Designing a nanobody against cystatin-B

This site on cystatin-B from Cyprinodontoidei poses a mixed chemical problem. A helix displays large aromatic side chains beside acidic ones, while a neighbouring strand offers backbone groups that need hydrogen-bond partners. A binder has to cover the nonpolar surface without leaving the polar groups unsatisfied.

Target sequence: MSEGNMLGAWSETKPAGGDFTMLTSWLRYISEETTKRKFNEFKPIEYKEQLVHGKNYVIKVQVGENDYVLLQVFQSFPLGNKVETKFEGVQDDHKRDDPLKPF

Starting nanobody: QLQLVESGGGLVQAGGSMRLSCAASGSVTSNIAGWHRQAPGKQRELVAAISGGRLKYDDSVKGRFTISRDNTKNTVYLQMNSLKVEDTAVYYCARTVRRGGIYFYWGQGTQVTVSS

Predicted complex (target, then binder):
Amino acid sequence: MSEGNMLGAWSETKPAGGDFTMLTSWLRYISEETTKRKFNEFKPIEYKEQLVHGKNYVIKVQVGENDYVLLQVFQSFPLGNKVETKFEGVQDDHKRDDPLKPF
Amino acid sequence: QLQLVESGGGLVQAGGSMRLSCAASGSVTSNIAGWHRQAPGKQRELVAAISGGRLKYDDSVKGRFTISRDNTKNTVYLQMNSLKVEDTAVYYCARTVRRGGIYFYWGQGTQVTVSS
């Protein structure tokens, strides 16, 4: 069995609901710092996930009227009671209907 | 492995002051530190952050709260003055670690209760 390597396809698009609520304040701060912007809002609306050694996420976040960004985030599987969350990046200047494409 | 331990919370009367501390254990360098809070039934929100000398505050706390950092003790502070009942929340220390990318960590939280 390969060390830590569980390859999976990306899921169908899922509505965000409340799935990222505990991360939202951190993700907003980092995304604003990275893009050099101050967003009017920060509302995750949908995402895709991929099972790897943890989960990769591509998240579409509404940051204004007709203004979206894509985030890429990794979360490890729990080891003991610990989950690590990694910010992989943010892509600015997206539209509502843009595909959730990993980057 | 990084651990974050908050201290300094508790009960205080409106108009009072309180200082929160967040000590980080571990050998990794943290570039960004902050405090977030979550009131009952509300989303966790940023209160204050410090990044490379740049400070950011939520508008509701500007002029009343001060974030500071002591890098020699790997500790981040939140000085809270002129406390209001609406400041009642669980306060979470938040830090990043640069380790081939930007990792986020939370403390376990400390309760701050402001009574009228």
């Amino acid at each position: 069995m390969s060390e830590g390597n569980m390859l999976g396809a990306w899921s169908e698009t899922k509505p965000a609901g409340g799935d990222f609520t505990m991360l939202t304040s951190w993700l907003r701060y980092i995304s604003e710092e990275t893009t050099k912007r101050k967003f009017n809002e920060f509302k995750p609306i949908e995402y895709k996930e991929q099972l790897v050694h943890g989960k990769n996420y591509v998240i579409k976040v509404q940051v204004g009227e007709n203004d979206y960004v894509l985030l890429q985030v990794f979360q490890s599987f729990p080891l003991g009671n610990k989950v690590e969350t990694k910010f992989e990046g943010v892509q600015d200047d997206h539209k509502r209907d843009d595909p959730l494409k990993p980057f | 492995q990084l651990q974050l331990v908050e201290s300094g919370g508790g009960l205080v009367q409106a108009g009072g002051s309180m200082r929160l501390s967040c000590a980080a254990s571990g050998s990794v360098t943290s570039n960004i530190a902050g405090w977030h809070r979550q009131a009952p039934g509300k989303q966790r929100e940023l209160v204050a952050a410090i990044s490379g000398g740049r400070l950011k505050y939520d508008d509701s706390v500007k002029g009343r709260f001060t974030i500071s950092r002591d890098n020699t003790k790997n500790t981040v502070y939140l000085q809270m003055n002129s406390l209001k009942v609406e400041d009642t929340a669980v306060y979470y220390c938040a830090r990043t670690v640069r380790r081939g990318g930007i990792y986020f960590y939370w403390g376990q939280g400390t309760q701050v209760t402001v009574s009228s």

All structures and binding outcomes here are computed predictions, not measurements. Numbering is sequential along each chain and follows no antibody scheme. Mutations always refer to the binder, and each round is compared with the current lead, initially the starting nanobody.

1. G101I replaces a CDR3 glycine that only grazes target K86. Predicted affinity falls sharply, and no reliable pose emerges. The loop may need glycine's flexibility, or may poorly accommodate a branched side chain here.

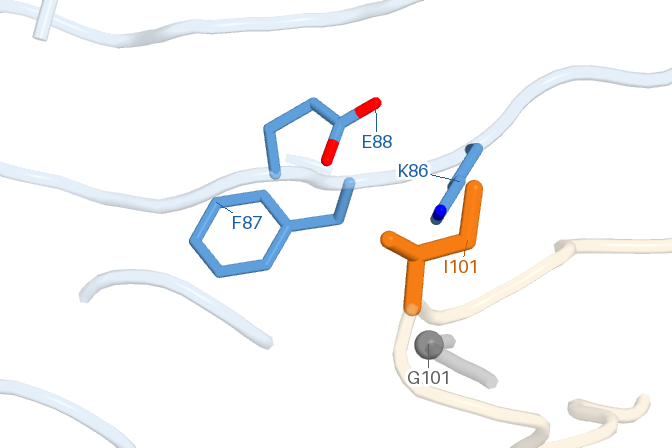
G101I overlaid on the earlier pose near target K86, F87 and E88, with the old residue gray, the new one orange and the target blue. Here and below, any dashes link polar atoms that lie close in one sampled model; the description keeps to bonds found in a majority of the models.

2. In S51M/G101D/F104Y, the serine and glycine only brush the target, whereas binder F104 lies against target W26, L27, I30, T85 and F87 and pairs its backbone with T85. The combination is predicted to be strongly deleterious. The binder cannot be placed with confidence; burying a hydroxyl could be costly, but so could losing the glycine.

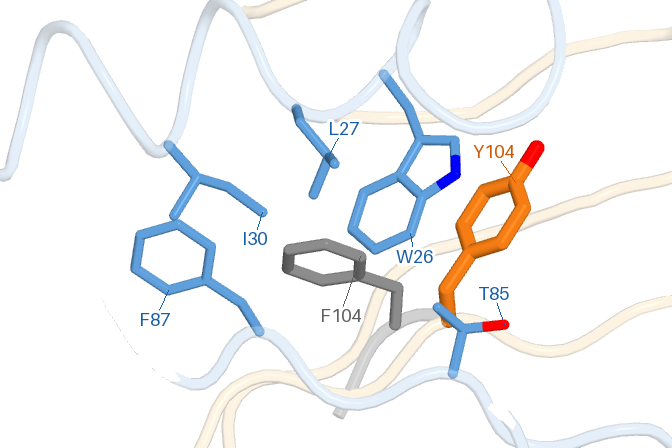
F104Y with target W26, L27, I30, T85 and F87.

3. S51V changes only the CDR2 serine at the edge of target Y29. Predicted affinity is lower. Valine now rests on Y29 and binder W106 reaches target M22 and L23, but binder T96 loses its packing on target W26, and binder G100 its hydrogen bond to target K86. Those losses may outweigh the gains.

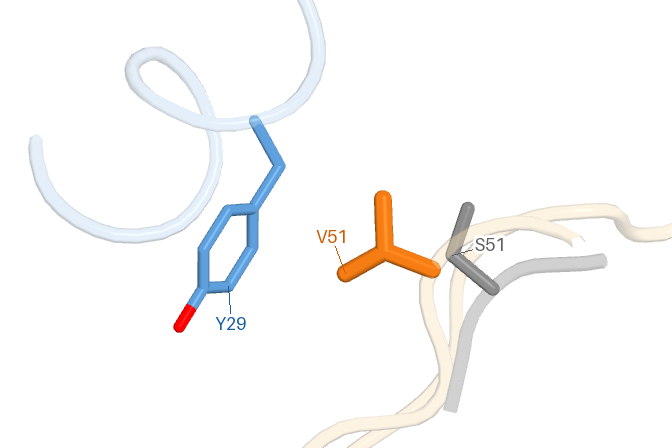
S51V beside target Y29, with the old binder overlaid on the new pose.

4. K56N/A94K/Y105V alters a lysine that touches target Y29 and forms a salt bridge with E32, an alanine against target W26, and a tyrosine hydrogen-bonded to target E84. Predicted affinity falls. The pose shifts, keeping the Y29 and W26 contacts but losing the links to E32 and E84, which plausibly help to position the binder.

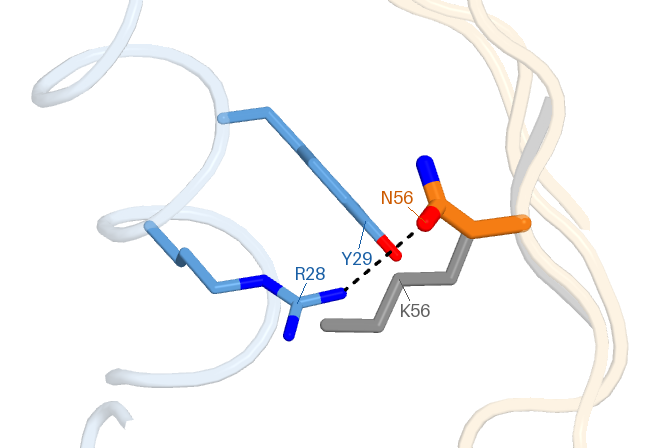
K56N near target R28 and Y29, with the old binder overlaid on the new pose.

5. R95L/G101F/F104V replaces an arginine that skims target W26, the loop glycine, and the phenylalanine spanning helix and strand. The set is predicted to be deleterious. Binder F101 gains packing on target K86 and E88, but V104 retains only target W26 and T85, and salt bridges to target E32 and E84 disappear. No single mutation can be blamed.

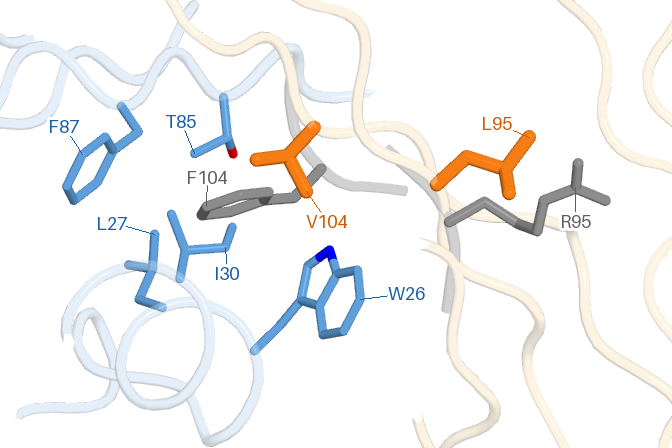
F104V and R95L with target W26, L27, I30, T85 and F87.

6. R54N/A94L/Y103E changes the salt-bridge partner of target E33, the alanine on target W26, and a tyrosine lying across target E84 and K86. Predicted affinity is lower. In a shifted pose, binder N54 has no stable contact, L94 still meets W26, and E103 keeps only K86. Losing both a charge pair and an aromatic surface is a likely cause.

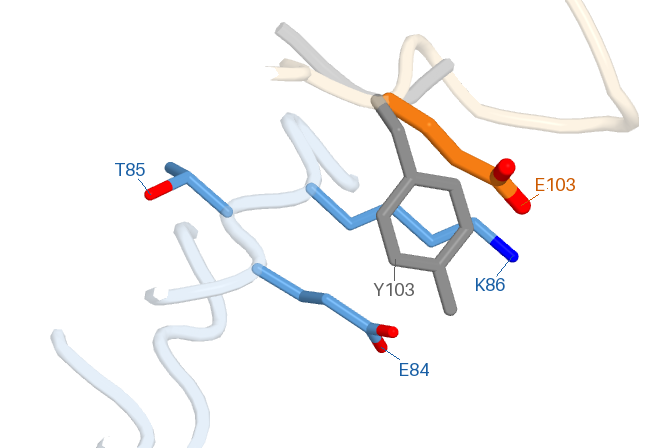
Y103E with target E84, T85 and K86.

7. R95F puts an aromatic ring where arginine makes only glancing contact with target W26. The mutation is predicted to be neutral and is not kept. Phenylalanine scarcely reaches W26 either, suggesting that this side chain contributes little to the interface.

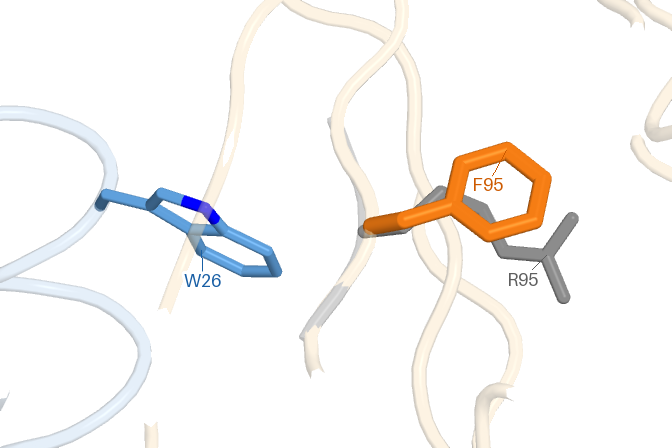
R95F beside target W26.

8. A49R/K56R/G100A changes two CDR2 residues on target Y29, the lysine also pairing with E32, and the glycine whose backbone bonds to target K86. Predicted affinity is far lower, with no dependable pose. Crowding at Y29 or strain in the loop could be responsible.

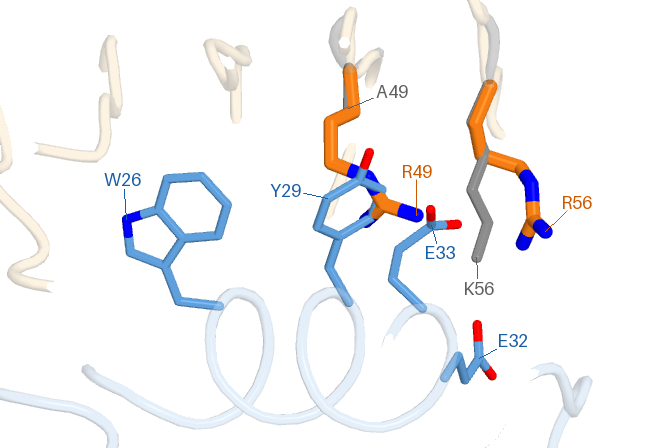
A49R and K56R overlaid on the earlier pose, with target W26, Y29, E32 and E33.

9. I32L/K56V/F104N alters the CDR1 contact with target W26 and Y29, the lysine paired with target E32, and the phenylalanine between helix and strand. Predicted affinity falls steeply. No convincing complex forms, perhaps because asparagine suits the nonpolar patch poorly and valine cannot make the salt bridge.

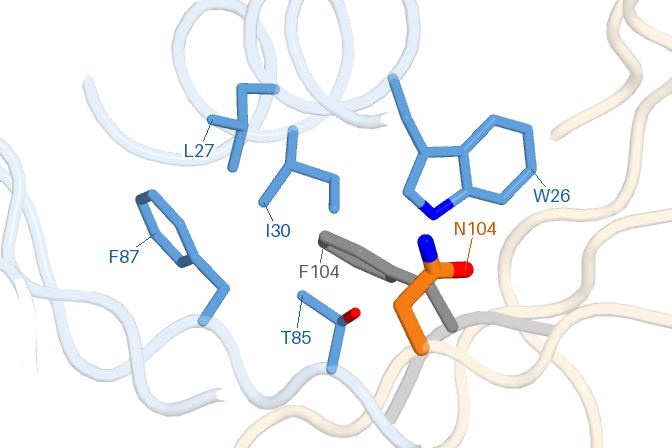
F104N with target W26, L27, I30, T85 and F87.

10. Y103W enlarges the aromatic residue resting on target E84 and K86. Predicted affinity rises, and this variant becomes the current lead. Tryptophan keeps those contacts and adds target F74 and T85, although binder Q1 leaves target K82. The broader indole probably covers the strand surface more completely.

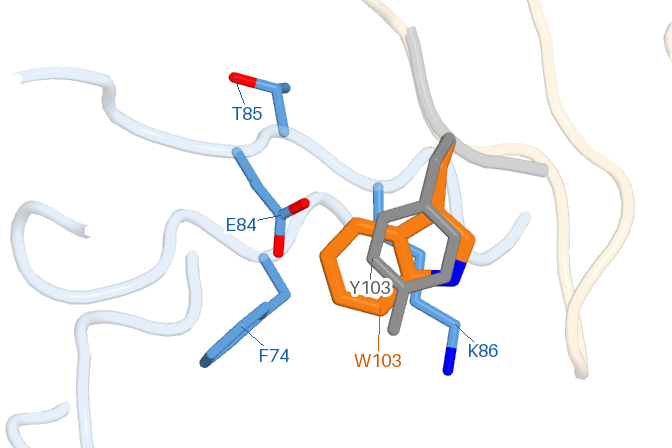
Y103W with target F74, E84, T85 and K86.

11. I102P/W103Y/F104L reverts that tryptophan and changes its neighbours, whose backbones pair with target F87 and T85. This is predicted to be severely deleterious, and the pose is uncertain. Proline is a reasonable suspect because it lacks the amide hydrogen used in strand pairing, and giving up the indole probably adds to the cost.

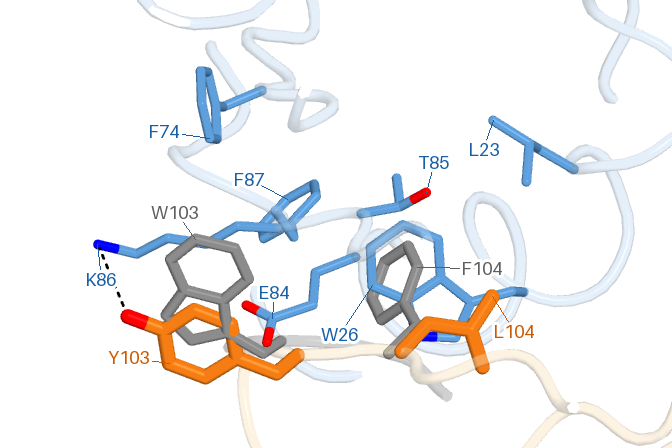
F104L and W103Y with target L23, W26, F74 and E84 through F87.

12. A94E/I102L/F104I changes the alanine on target W26, the isoleucine on target F87, and the phenylalanine touching both. Predicted affinity is higher, so all three mutations enter the current lead. Binder I104 keeps only target W26 and T85, while L102 covers target I30 as well as F87, and the backbone pairing survives. Binder E94 lies against W26; binder T96 trades packing for a hydrogen bond to that tryptophan, and I32 loses contact with it. The leucine may compensate for the smaller residue at 104, though the effects are not separated.

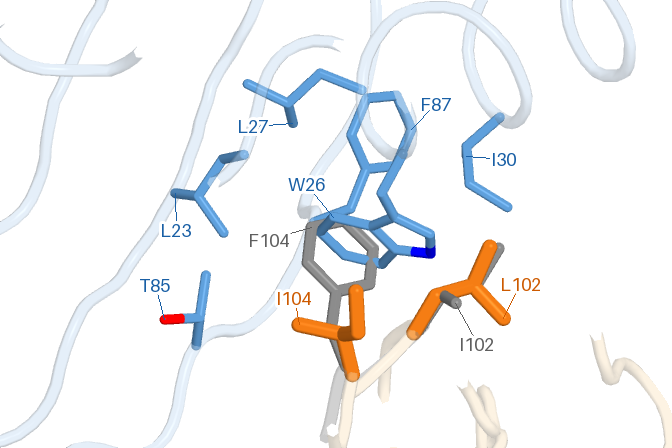
F104I and I102L with target L23, W26, L27, I30, T85 and F87.

13. G101T/W103S/Y105F replaces the glycine grazing target K86 and F87, the tryptophan covering the strand, and the tyrosine bonded to target E84. There is a large fall in predicted affinity. Binder T101 meets target E88, but S103 hardly reaches the strand and F105 has no persistent contact. Removing the indole and the tyrosine hydroxyl probably both matter, as may replacing glycine.

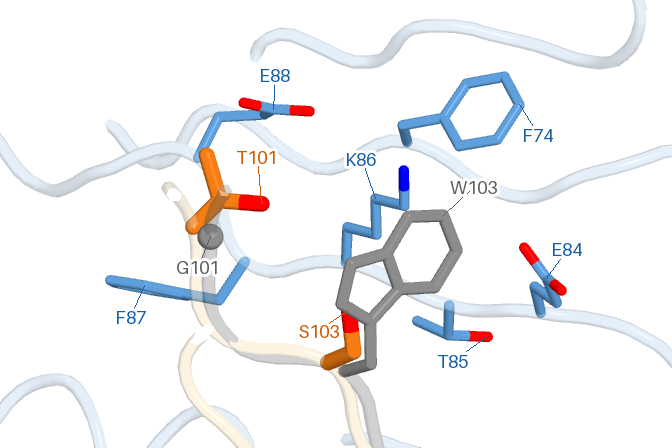
W103S and G101T with target F74 and E84 through E88.

14. N31D/S51N/I104L alters a CDR1 residue with no stable target contact, the serine bordering target Y29, and the isoleucine on target W26 and T85. The combination is predicted to be beneficial and becomes the current lead. Binder N51 hydrogen-bonds to target E33, and binder E94 gains a hydrogen bond to target W26. L104 preserves the isoleucine's contacts, while D31 remains unengaged. The added polar bonds are a plausible explanation, but no mutation is tested alone.

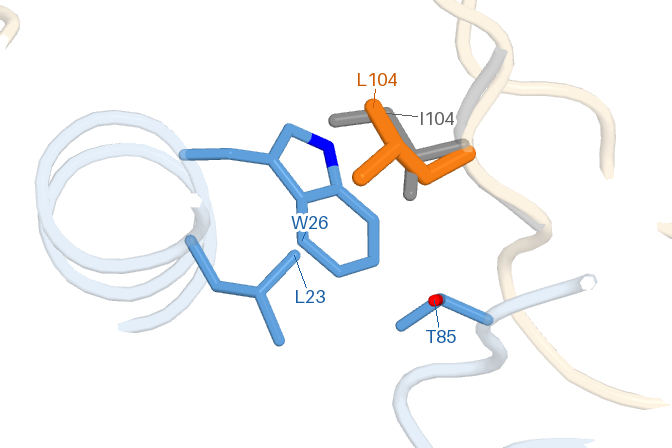
I104L with target L23, W26 and T85.

15. I50F/W103Y/L104W changes an isoleucine at the fringe of target Y29, the tryptophan on the strand, and the leucine against target W26 and T85. Predicted affinity is much lower, and no trustworthy pose results. Tyrosine has already proved less favorable at 103 in the predictions, and the larger rings at 50 and 104 may not fit.

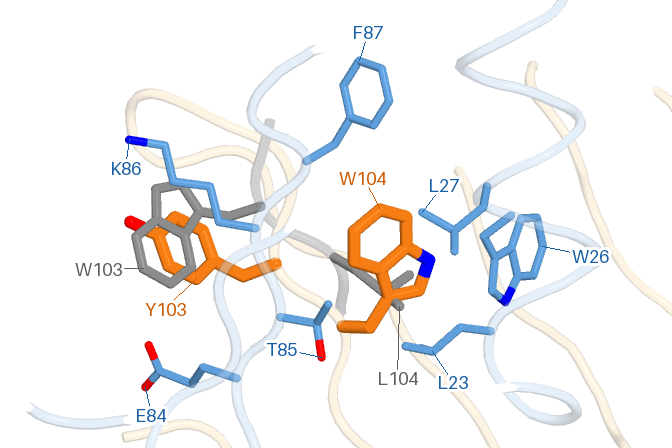
L104W and W103Y with target L23, W26, L27 and E84 through F87.

16. R99S removes an arginine that pairs with target E84 in the starting design but has no lasting contact in the current lead. Predicted affinity is essentially unchanged, and the arginine stays. Serine makes no stable contact either, so this side chain appears dispensable here.

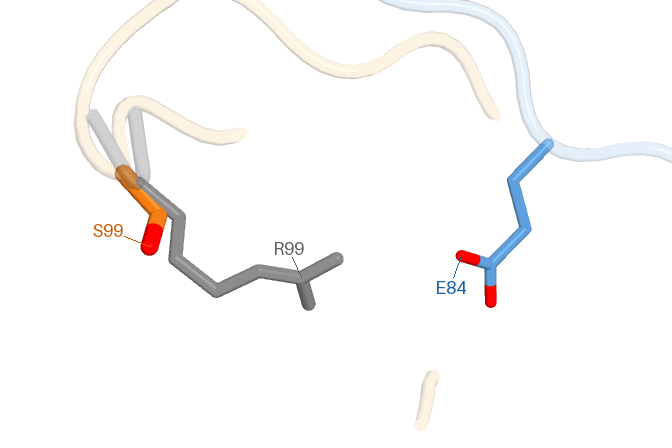
R99S near target E84.

The best design is the lead from round 14, carrying N31D/S51N/A94E/I102L/Y103W/F104L. Its predicted affinity is far higher than that of the starting nanobody, and its interface is modelled with confidence.

Final sequence: QLQLVESGGGLVQAGGSMRLSCAASGSVTSDIAGWHRQAPGKQRELVAAINGGRLKYDDSVKGRFTISRDNTKNTVYLQMNSLKVEDTAVYYCERTVRRGGLWLYWGQGTQVTVSS

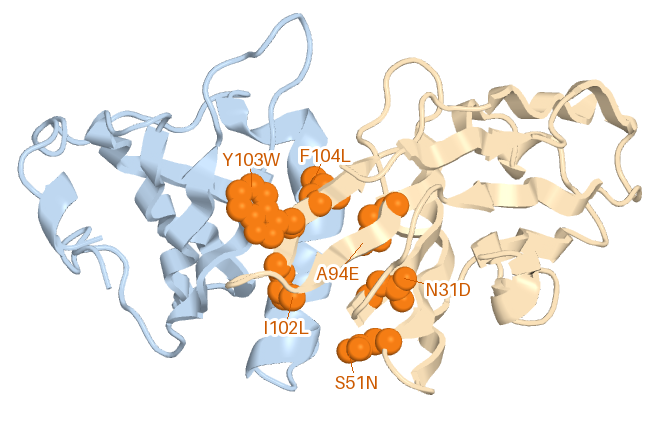
The final complex, with the target pale blue, the binder pale orange and side chains that differ from the start as orange spheres.

Against this target, the predictions favor a CDR3 that pairs its backbone with target F87 and T85 through binder positions 102 and 104. Leucines fit both positions and reach the helix at target I30 and W26. Between them, tryptophan at 103 covers the strand surface and is the only improvement isolated to one mutation.

Along the helix, they favor packing combined with polar partners. Binder H36 and W106 lie against target W26, while E94 and T96 hydrogen-bond to it. Binder L46, A49 and K56 cover target Y29. The target's acidic E32 and E33 are matched by positive charges at binder K56 and R54 and by the amide of N51.

They disfavor replacing binder G101 with isoleucine or S51 with valine. On weaker evidence from combined mutations, they also argue against other replacements of G101, proline at 102, small or acidic residues at 103, polar or oversized residues at 104, and losing the CDR2 salt bridges or the Y105 hydroxyl.